# Nanobody mutations against a Liolophura japonica universal stress protein

The nanobody covers a mostly helical surface on its target, the universal stress protein (QAH/OAS sulfhydrylase 3'region-like) of Liolophura japonica. Two helical stretches, distant in sequence, present a mix of aliphatic, aromatic and polar side chains there.

Target sequence: MAGQPTSGRTILVAIDGSQNSDNAFTWVLGNIFREGDNVVCVHSAEYKISSGFSDAVAISNMMKEEQERVGNLIAKYAQALKQNGVKGKSIKMEGMKAGEAIVQAAKDESAQIIVTGTRGLGTIRRTIIGSVSDYVVHHATCPVIIYRE

Starting nanobody: QVQLVESGGGVVQTGDSLMLSCTVSGHLPIPHAIGWFRQTPRKQREFVAAIEKVLGSTIYGNSVKGRFTVSRDNAKNMVYLRMNSLKPEDTAVYFCAVETRQGNGPMRPEDVDYWGQGTQVTVSS

The two are predicted to dock like this:
Amino acid sequence: MAGQPTSGRTILVAIDGSQNSDNAFTWVLGNIFREGDNVVCVHSAEYKISSGFSDAVAISNMMKEEQERVGNLIAKYAQALKQNGVKGKSIKMEGMKAGEAIVQAAKDESAQIIVTGTRGLGTIRRTIIGSVSDYVVHHATCPVIIYRE
Amino acid sequence: QVQLVESGGGVVQTGDSLMLSCTVSGHLPIPHAIGWFRQTPRKQREFVAAIEKVLGSTIYGNSVKGRFTVSRDNAKNMVYLRMNSLKPEDTAVYFCAVETRQGNGPMRPEDVDYWGQGTQVTVSS
Repeated sequence: MAGQPTSGRTILVAIDGSQNSDNAFTWVLGNIFREGDNVVCVHSAEYKISSGFSDAVAISNMMKEEQERVGNLIAKYAQALKQNGVKGKSIKMEGMKAGEAIVQAAKDESAQIIVTGTRGLGTIRRTIIGSVSDYVVHHATCPVIIYRE
Repeated sequence: QVQLVESGGGVVQTGDSLMLSCTVSGHLPIPHAIGWFRQTPRKQREFVAAIEKVLGSTIYGNSVKGRFTVSRDNAKNMVYLRMNSLKPEDTAVYFCAVETRQGNGPMRPEDVDYWGQGTQVTVSS
């Protein structure tokens, strides 16, 4: 194409399987997304060790269940991108707190916009809600949108 | 120029199943929801069920939850309402509806951007 740069922004959207994050993703596609944009969905996978289990089999089963939940979440968003004709991918980040994971993913993907909800992870997971968004706002090097319902 | 055409209505007996179809034509923005309302004479339109496009999430009115299923075939641009365990109180004109504004929860009639003409469902005792 004759010398004009084309839009190719990368929009990073934090997802956690909650209705709030689902709504944020939908809102991005209707209000922020432009043709040619790349949308990267990111989930921060944190292990939660349940205090009631003391044997290796119980711990292994809990980890398998969490891995399956996260895998299903990643697949759900990857399928949504494909079925709506939106370029991008859905990725998992491990081994760090959710705010750190979102900021690192934004660096890794060279995101120009980060979208996160007021609850970075679902309340069922009992993560620190609000602190994730606060961390992202203070540490991101690109514009941040905090989606509130 | 969005058009919605319902089909599949008819007369059935209590306990029967019936499937309604809505053919959707025209251009819609990526986020939208397609759903079903029903109306009896002298009453307001009642929300029945909806499915939103982006993630395929569904929502049901309390009176039909567990008995009705809404689904979408993107390749055919069709939305379906499968109605199981039908009761006489399900007798109504059923309308296909599209909302292009993102919302949470059941669709409201005032937020619907496009309506179909309706199809009659009659459930006899």

Every structure and every verdict on binding here comes from computation, not measurement. Numbering is sequential along each chain and follows no antibody scheme. Each trial mutates the template, the best design so far. Mutated residues belong to the binder, and the residues they touch belong to the target.

1. V54T alters a CDR2 valine that rests against target Phe25, Thr26 and Leu29 and hydrogen-bonds to Asn84 through its backbone. Predicted affinity falls. Thr54 gains a hydrogen bond to Thr26 but leaves Phe25, and binder Lys53 loses its bond to Asn84. Threonine is close to valine in shape, so the likely cost is a hydroxyl where a nonpolar group fits better.

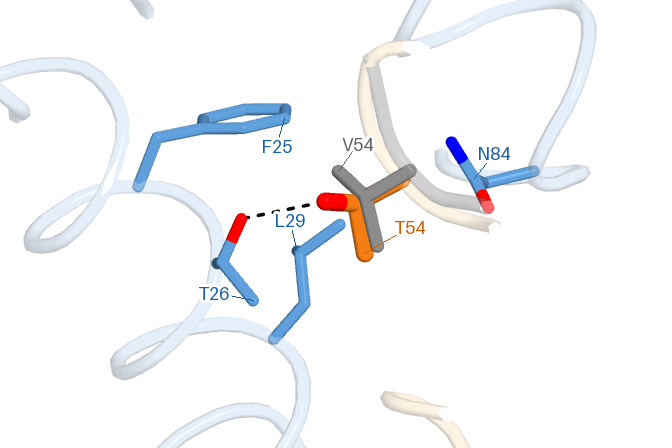
V54T beside target Phe25, Thr26, Leu29 and Asn84, with the old side chain gray, the new one orange and target residues blue. Only one of the repeated predictions is pictured each time, with dashes for its possible hydrogen bonds; the text counts only contacts that most of the models share.

2. V54S replaces the same valine, which lies on Phe25, Thr26 and Leu29. The predicted effect is strongly negative. Ser54 hydrogen-bonds to Thr26 and keeps the backbone bond to Asn84, but reaches neither Phe25 nor Leu29, while binder Leu55 comes off Lys76. A new hydrogen bond apparently cannot make up for lost nonpolar bulk here.

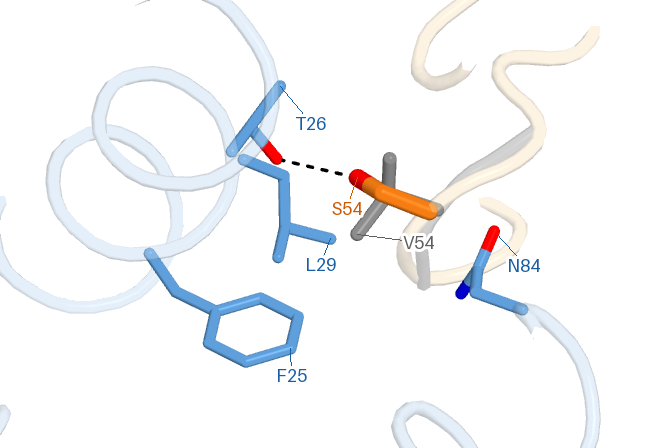
V54S with target Phe25, Thr26, Leu29 and Asn84.

3. P31Y, K53H and N104S span all three CDRs. Pro31 touches target Thr26, Leu29 and Gly30, Lys53 hydrogen-bonds to Asn84, and Asn104 bonds to Asn23. The variant outperforms in silico and becomes the template. Tyr31 lies against Thr26, His53 retains the Asn84 bond, and Ser104 has no lasting contact. Binder Leu55 adds packing against Thr26 and binder Gln102 adds a hydrogen bond to it, although Val54 loses its backbone bond. A closer fit around Thr26 may explain the gain, but no single mutation can be credited.

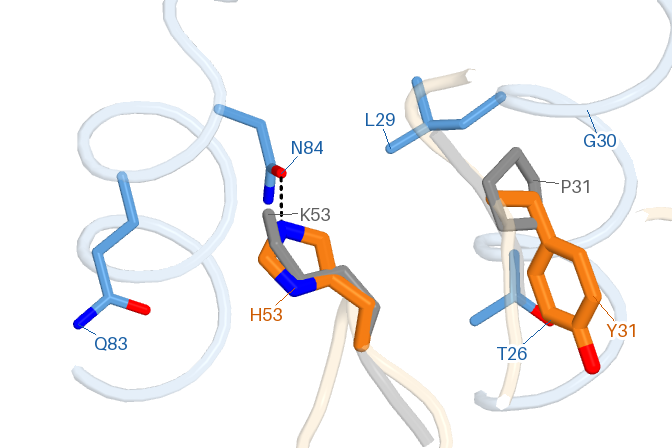
P31Y and K53H near target Thr26, Leu29, Gly30, Gln83 and Asn84.

4. Q102N shortens a CDR3 glutamine that lies against target Thr26 and Trp27 and hydrogen-bonds to Thr26 and to the backbone of Asn23 and Trp27. The mutation is expected to hurt badly. Asn102 holds no stable contact. The amide is unchanged but sits on a chain one methylene shorter, which suggests that reach is critical: backbone partners in a helix can hardly move to meet it.

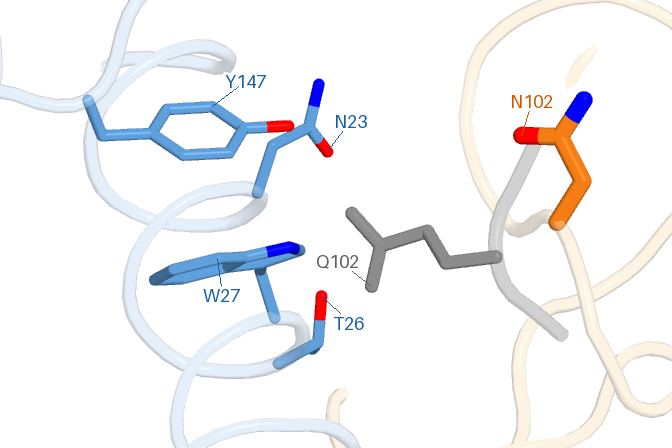
Q102N with target Asn23, Thr26, Trp27 and Tyr147.

5. I30M, V54I and L55R change three aliphatic residues. Ile30 in CDR1 touches Leu29, Phe33 and Asn84; Val54 touches Phe25, Thr26 and Leu29; and Leu55 sits among Asp22, Phe25, Thr26, Lys76 and Tyr77. Predicted affinity falls steeply. The nanobody adopts a different pose, with none of the new residues in steady contact. A charged arginine may fit poorly where leucine bridges the two helices, though its effect is not isolated.

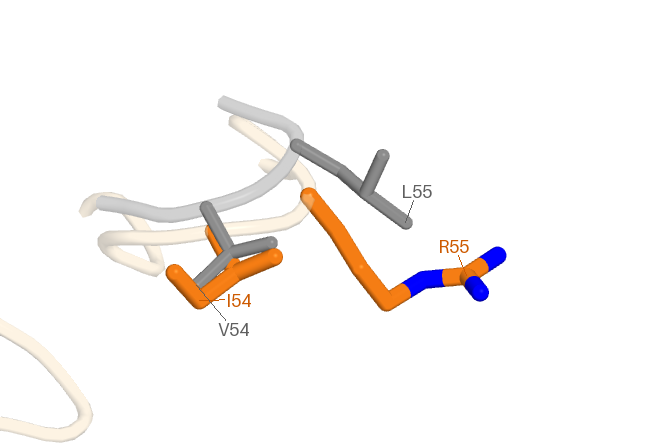
L55R and V54I, with the template superimposed on the variant's pose and no target residue near enough to draw.

6. Y31F, V54G and L55V trim Tyr31, which touches Thr26, and the CDR2 pair that covers Phe25, Thr26 and their neighbors. The variant underperforms by a wide margin in silico. In a shifted pose, Phe31 meets Asn23, Thr26 and Trp27, Gly54 offers only a backbone bond to Asn84, and Val55 loses Thr26. Binder Ile30 trades its former partners for target Gly30. The reduced CDR2 bulk plausibly lets the nanobody slide.

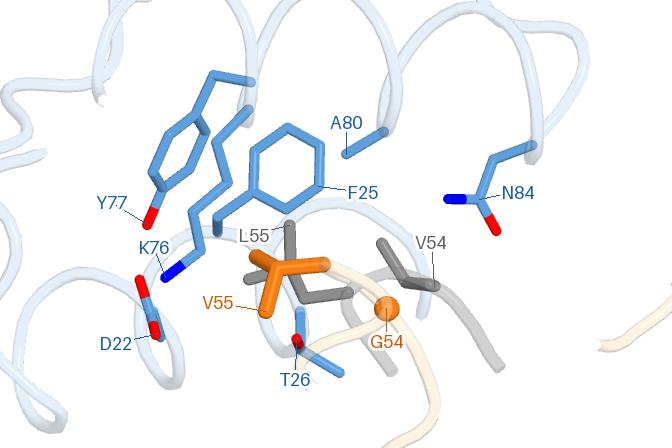
L55V and V54G among target Asp22, Phe25, Thr26, Lys76, Tyr77 and Asn84.

7. I30L, E52R and Q102S come together. Ile30 rests on Leu29, Phe33 and Asn84, Glu52 only grazes Thr26, and Gln102 bonds to Asn23, Thr26 and Trp27. The predicted effect is large and negative. The nanobody cannot be placed reliably, so there are no contacts to interpret. Given trial 4, shortening residue 102 is a reasonable suspect, but the other mutations may contribute.

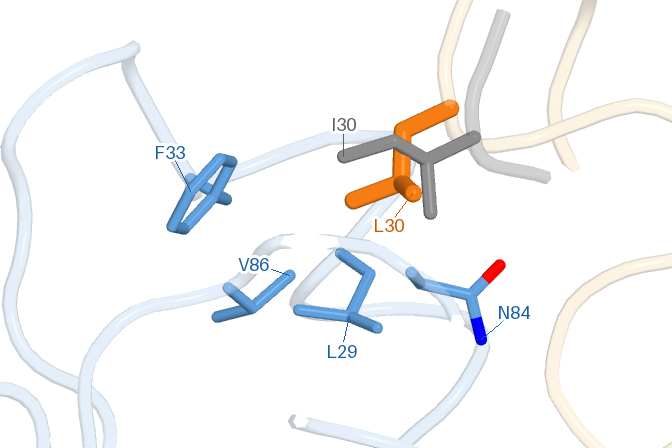
I30L beside target Leu29, Phe33, Asn84 and Val86.

8. V54L enlarges the valine that contacts Phe25, Thr26 and Leu29. Predicted affinity rises, and the mutation joins the template. Leu54 keeps Thr26 and Leu29 and now leans on Asn84 instead of Phe25, while binder Ile30 lets go of Phe33. The longer nonpolar side chain probably fills the space between Leu29 and Asn84 better, and touching Phe25 from this position appears dispensable.

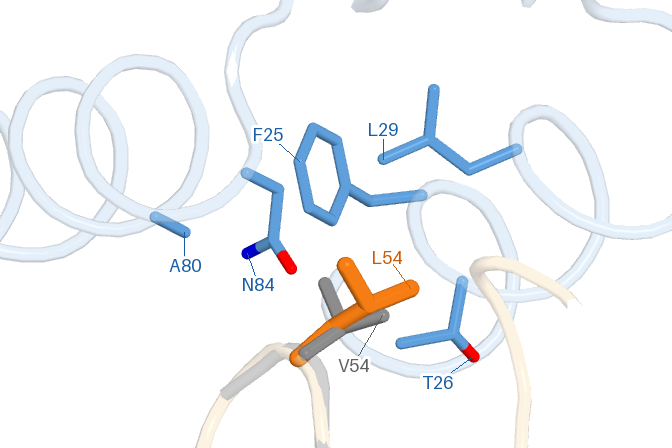
V54L with target Phe25, Thr26, Leu29, Ala80 and Asn84.

9. L54R substitutes arginine for the leucine now lying against Thr26, Leu29 and Asn84. Predicted affinity falls sharply. No dependable binding pose emerges. The likely difficulty is fitting a long, charged side chain into a spot that favors a moderately sized hydrocarbon.

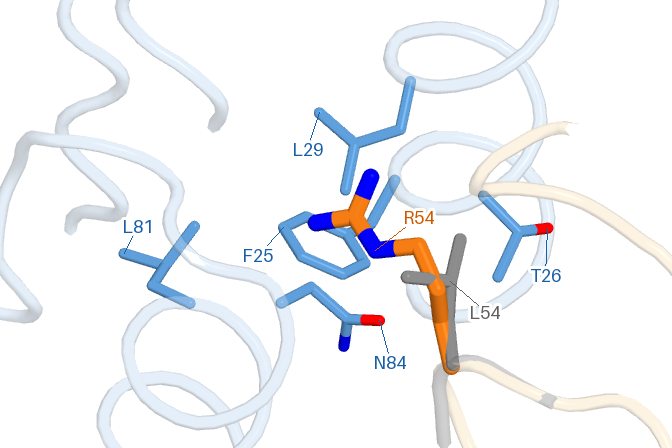
L54R overlaid on the template's pose, near target Phe25, Thr26, Leu29, Leu81 and Asn84.

10. I30V, Y31F and L54A act on Ile30, which touches Leu29 and Asn84, on Tyr31, which touches Thr26, and on Leu54, which touches all of these. Together they are expected to hurt greatly. The modelled placement is too uncertain to show new contacts. Shrinking both binder residues that cover Leu29 and Asn84 may leave that patch underfilled.

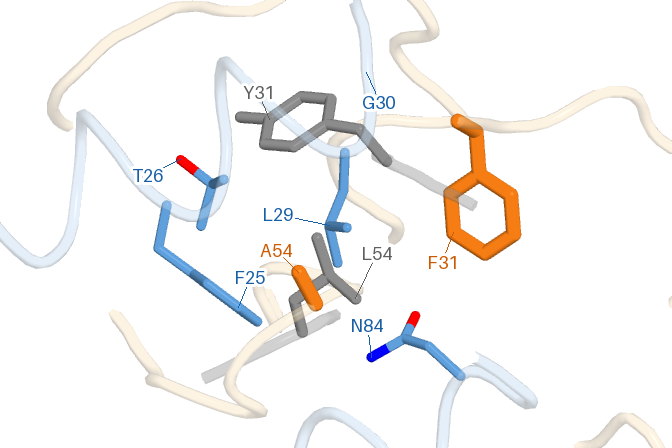
L54A and Y31F with target Phe25, Thr26, Leu29, Gly30 and Asn84.

11. H53R, L54I and L55I rework consecutive CDR2 residues. His53 bonds to Asn84, Leu54 touches Thr26, Leu29 and Asn84, and Leu55 reaches from Asp22 and Phe25 across to Lys76 and Tyr77. In silico, the variant underperforms severely. Arg53 merely brushes Gln83 and Asn84, Ile54 takes up the contacts of the starting valine, and Ile55 loses Lys76. Much of the packing survives, so the contacts explain the size of the drop only partly. The missing histidine bond and the branching of isoleucine close to the backbone could both matter.

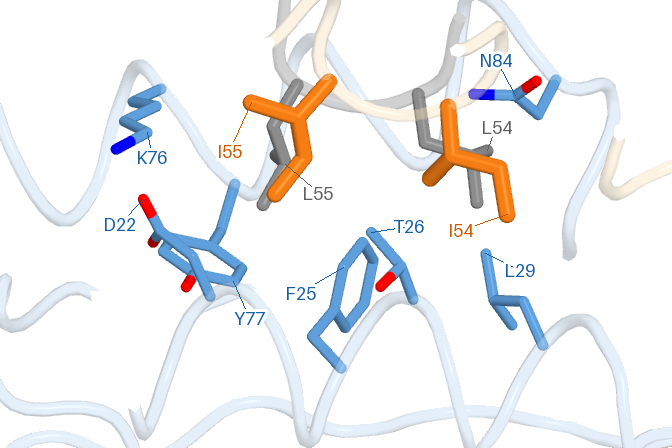
L55I and L54I among target Asp22, Phe25, Thr26, Leu29, Lys76, Tyr77 and Asn84.

12. Y31Q exchanges the CDR1 ring that rests on Thr26 for a flexible amide. The predicted effect is negative. Binder Gln31 turns to target Gly30 and hydrogen-bonds to target Asn31. Meanwhile binder Gln102 loses its packing against Thr26 and its bond to the Trp27 backbone, which suggests that the tyrosine helps hold Gln102 in place.

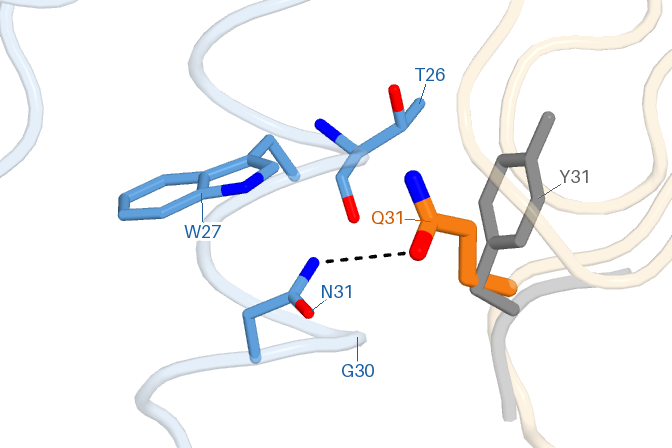
Y31Q beside target Thr26, Trp27, Gly30 and Asn31.

13. I30N puts an amide in place of the isoleucine that contacts Leu29 and Asn84. This is expected to hurt considerably. The prediction settles on no trustworthy pose. Because the mutation stands alone, it points to a need for nonpolar bulk at binder position 30, presumably to cover Leu29.

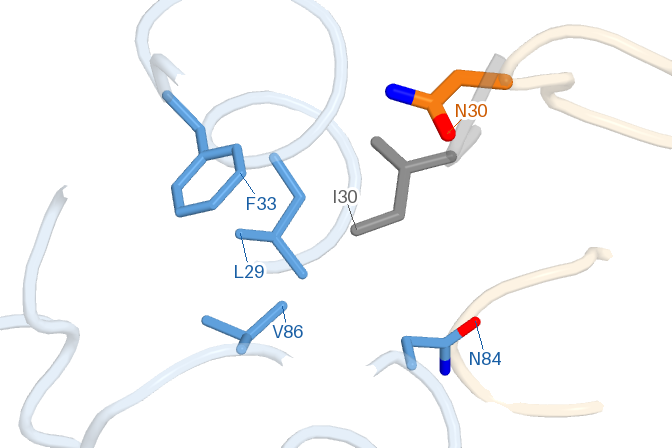
I30N overlaid on the template's pose, near target Leu29, Phe33, Asn84 and Val86.

14. Y31Q, S57H and Q102S replace Tyr31 on Thr26, Ser57 at the fringe of Gln19 and Asp22, and Gln102 with its bonds to Asn23, Thr26 and Trp27. There is a large fall in predicted affinity. His57 settles against Gln19 and Asp22 and hydrogen-bonds to the latter, but Gln31 touches only target Gly30, and Ser102 has no persistent partner. The added contacts at the edge seem unable to offset the losses around Thr26.

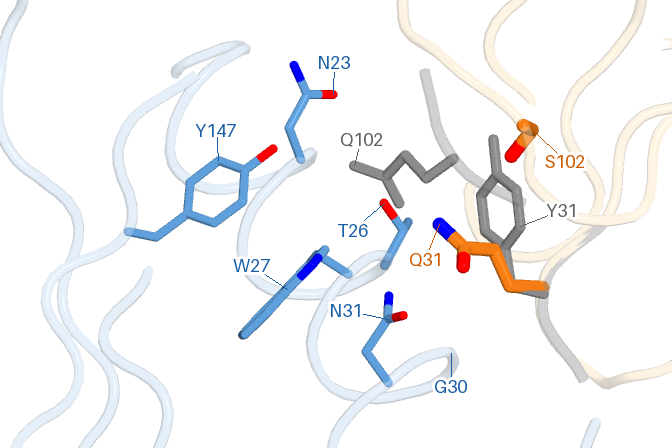
Q102S and Y31Q with target Asn23, Thr26, Trp27, Gly30, Asn31 and Tyr147.

15. H53R, L54V and Q102Y alter the histidine bonded to Asn84, the leucine on Thr26, Leu29 and Asn84, and the glutamine bonded to the helix backbone. The combination underperforms heavily in silico. Arg53 bonds to the Gln83 backbone, and Val54 resumes its starting contacts. Tyr102 still lies on Thr26 and Trp27 and bonds to Tyr147, but makes none of glutamine's hydrogen bonds. That loss probably adds to the cost of reversing trial 8.

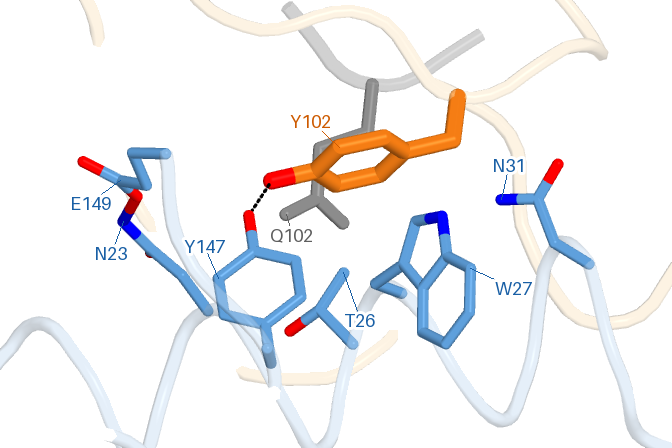
Q102Y near target Asn23, Thr26, Trp27, Asn31, Tyr147 and Glu149.

16. I30V, Y31F and S57L change Ile30 on Leu29 and Asn84, Tyr31 on Thr26, and Ser57, which scarcely reaches Gln19 and Asp22. Their predicted effect is strongly negative. With no reliable pose, the cause stays open. I30V and Y31F also appear together in trial 10, so these small CDR1 trims may be costly, though leucine beside polar Gln19 and Asp22 could also be unfavorable.

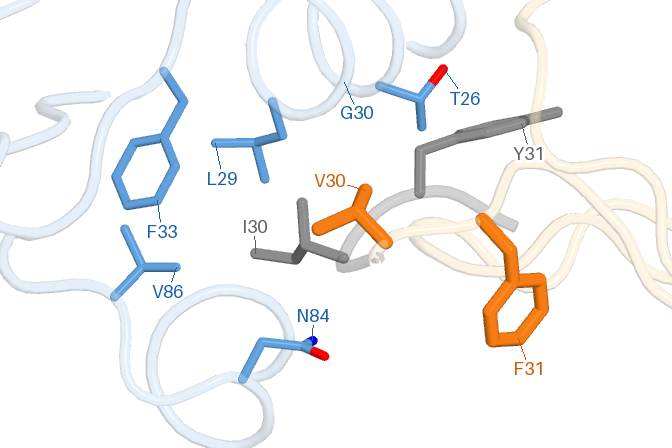
I30V and Y31F overlaid on the template's pose, near target Thr26, Leu29, Gly30, Phe33 and Asn84.

17. L55M swaps the leucine seated among Asp22, Phe25, Thr26, Lys76 and Tyr77 for an unbranched side chain of similar size. Predicted affinity falls a long way. The nanobody's position on the target becomes uncertain. Methionine is also nonpolar but more flexible, so this site seems to depend on leucine's shape as well as its hydrophobicity.

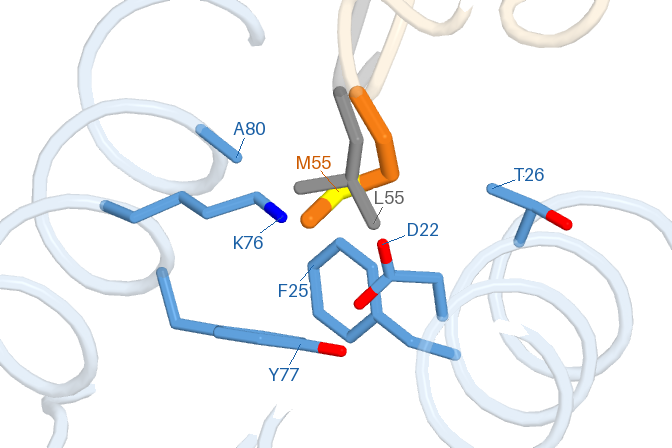
L55M among target Asp22, Phe25, Thr26, Lys76, Tyr77 and Ala80.

The best design overall is the template from trial 8, which carries P31Y, K53H, V54L and N104S. It outperforms the starting nanobody in silico, and its interface is predicted with confidence.

Final nanobody: QVQLVESGGGVVQTGDSLMLSCTVSGHLPIYHAIGWFRQTPRKQREFVAAIEHLLGSTIYGNSVKGRFTVSRDNAKNMVYLRMNSLKPEDTAVYFCAVETRQGSGPMRPEDVDYWGQGTQVTVSS

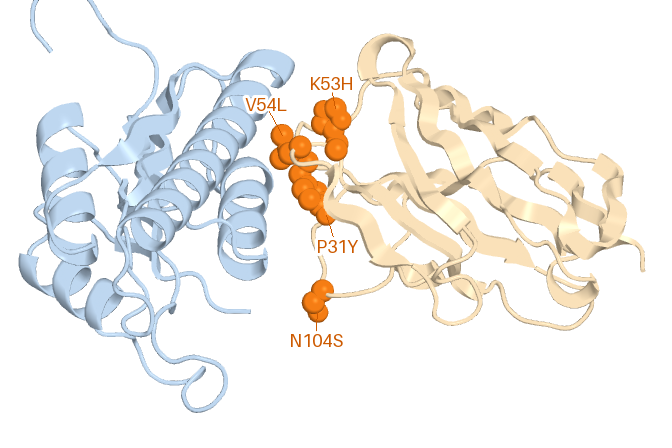
The final complex, with the target pale blue, the binder pale orange and side chains that differ from the start as orange spheres.

The predictions favor a binder that surrounds target Thr26 and lays nonpolar side chains across both helices. Binder Leu55 bridges from Asp22 and Phe25 to Lys76 and Tyr77, while binder Leu54 and Ile30 cover Leu29 and Asn84. At position 54, leucine is preferred to valine, and valine to threonine, serine or arginine. Position 102 favors glutamine, whose amide reaches the backbone of target Asn23 and Trp27. Binder Tyr31 appears to support that glutamine, and His53 supplies a hydrogen bond to Asn84, although its contribution is never tested alone. The best design manages without a contact from position 104.

The predictions argue against polar residues at binder positions 30 and 54, against shortening Gln102, and against treating similar hydrophobic residues as interchangeable at position 55. Variants that gain a hydrogen bond to target Asp22, Asn31 or Tyr147 while disturbing the contacts of Gln102 all underperform in silico, so keeping the central fit appears to matter more than adding bonds at the edge.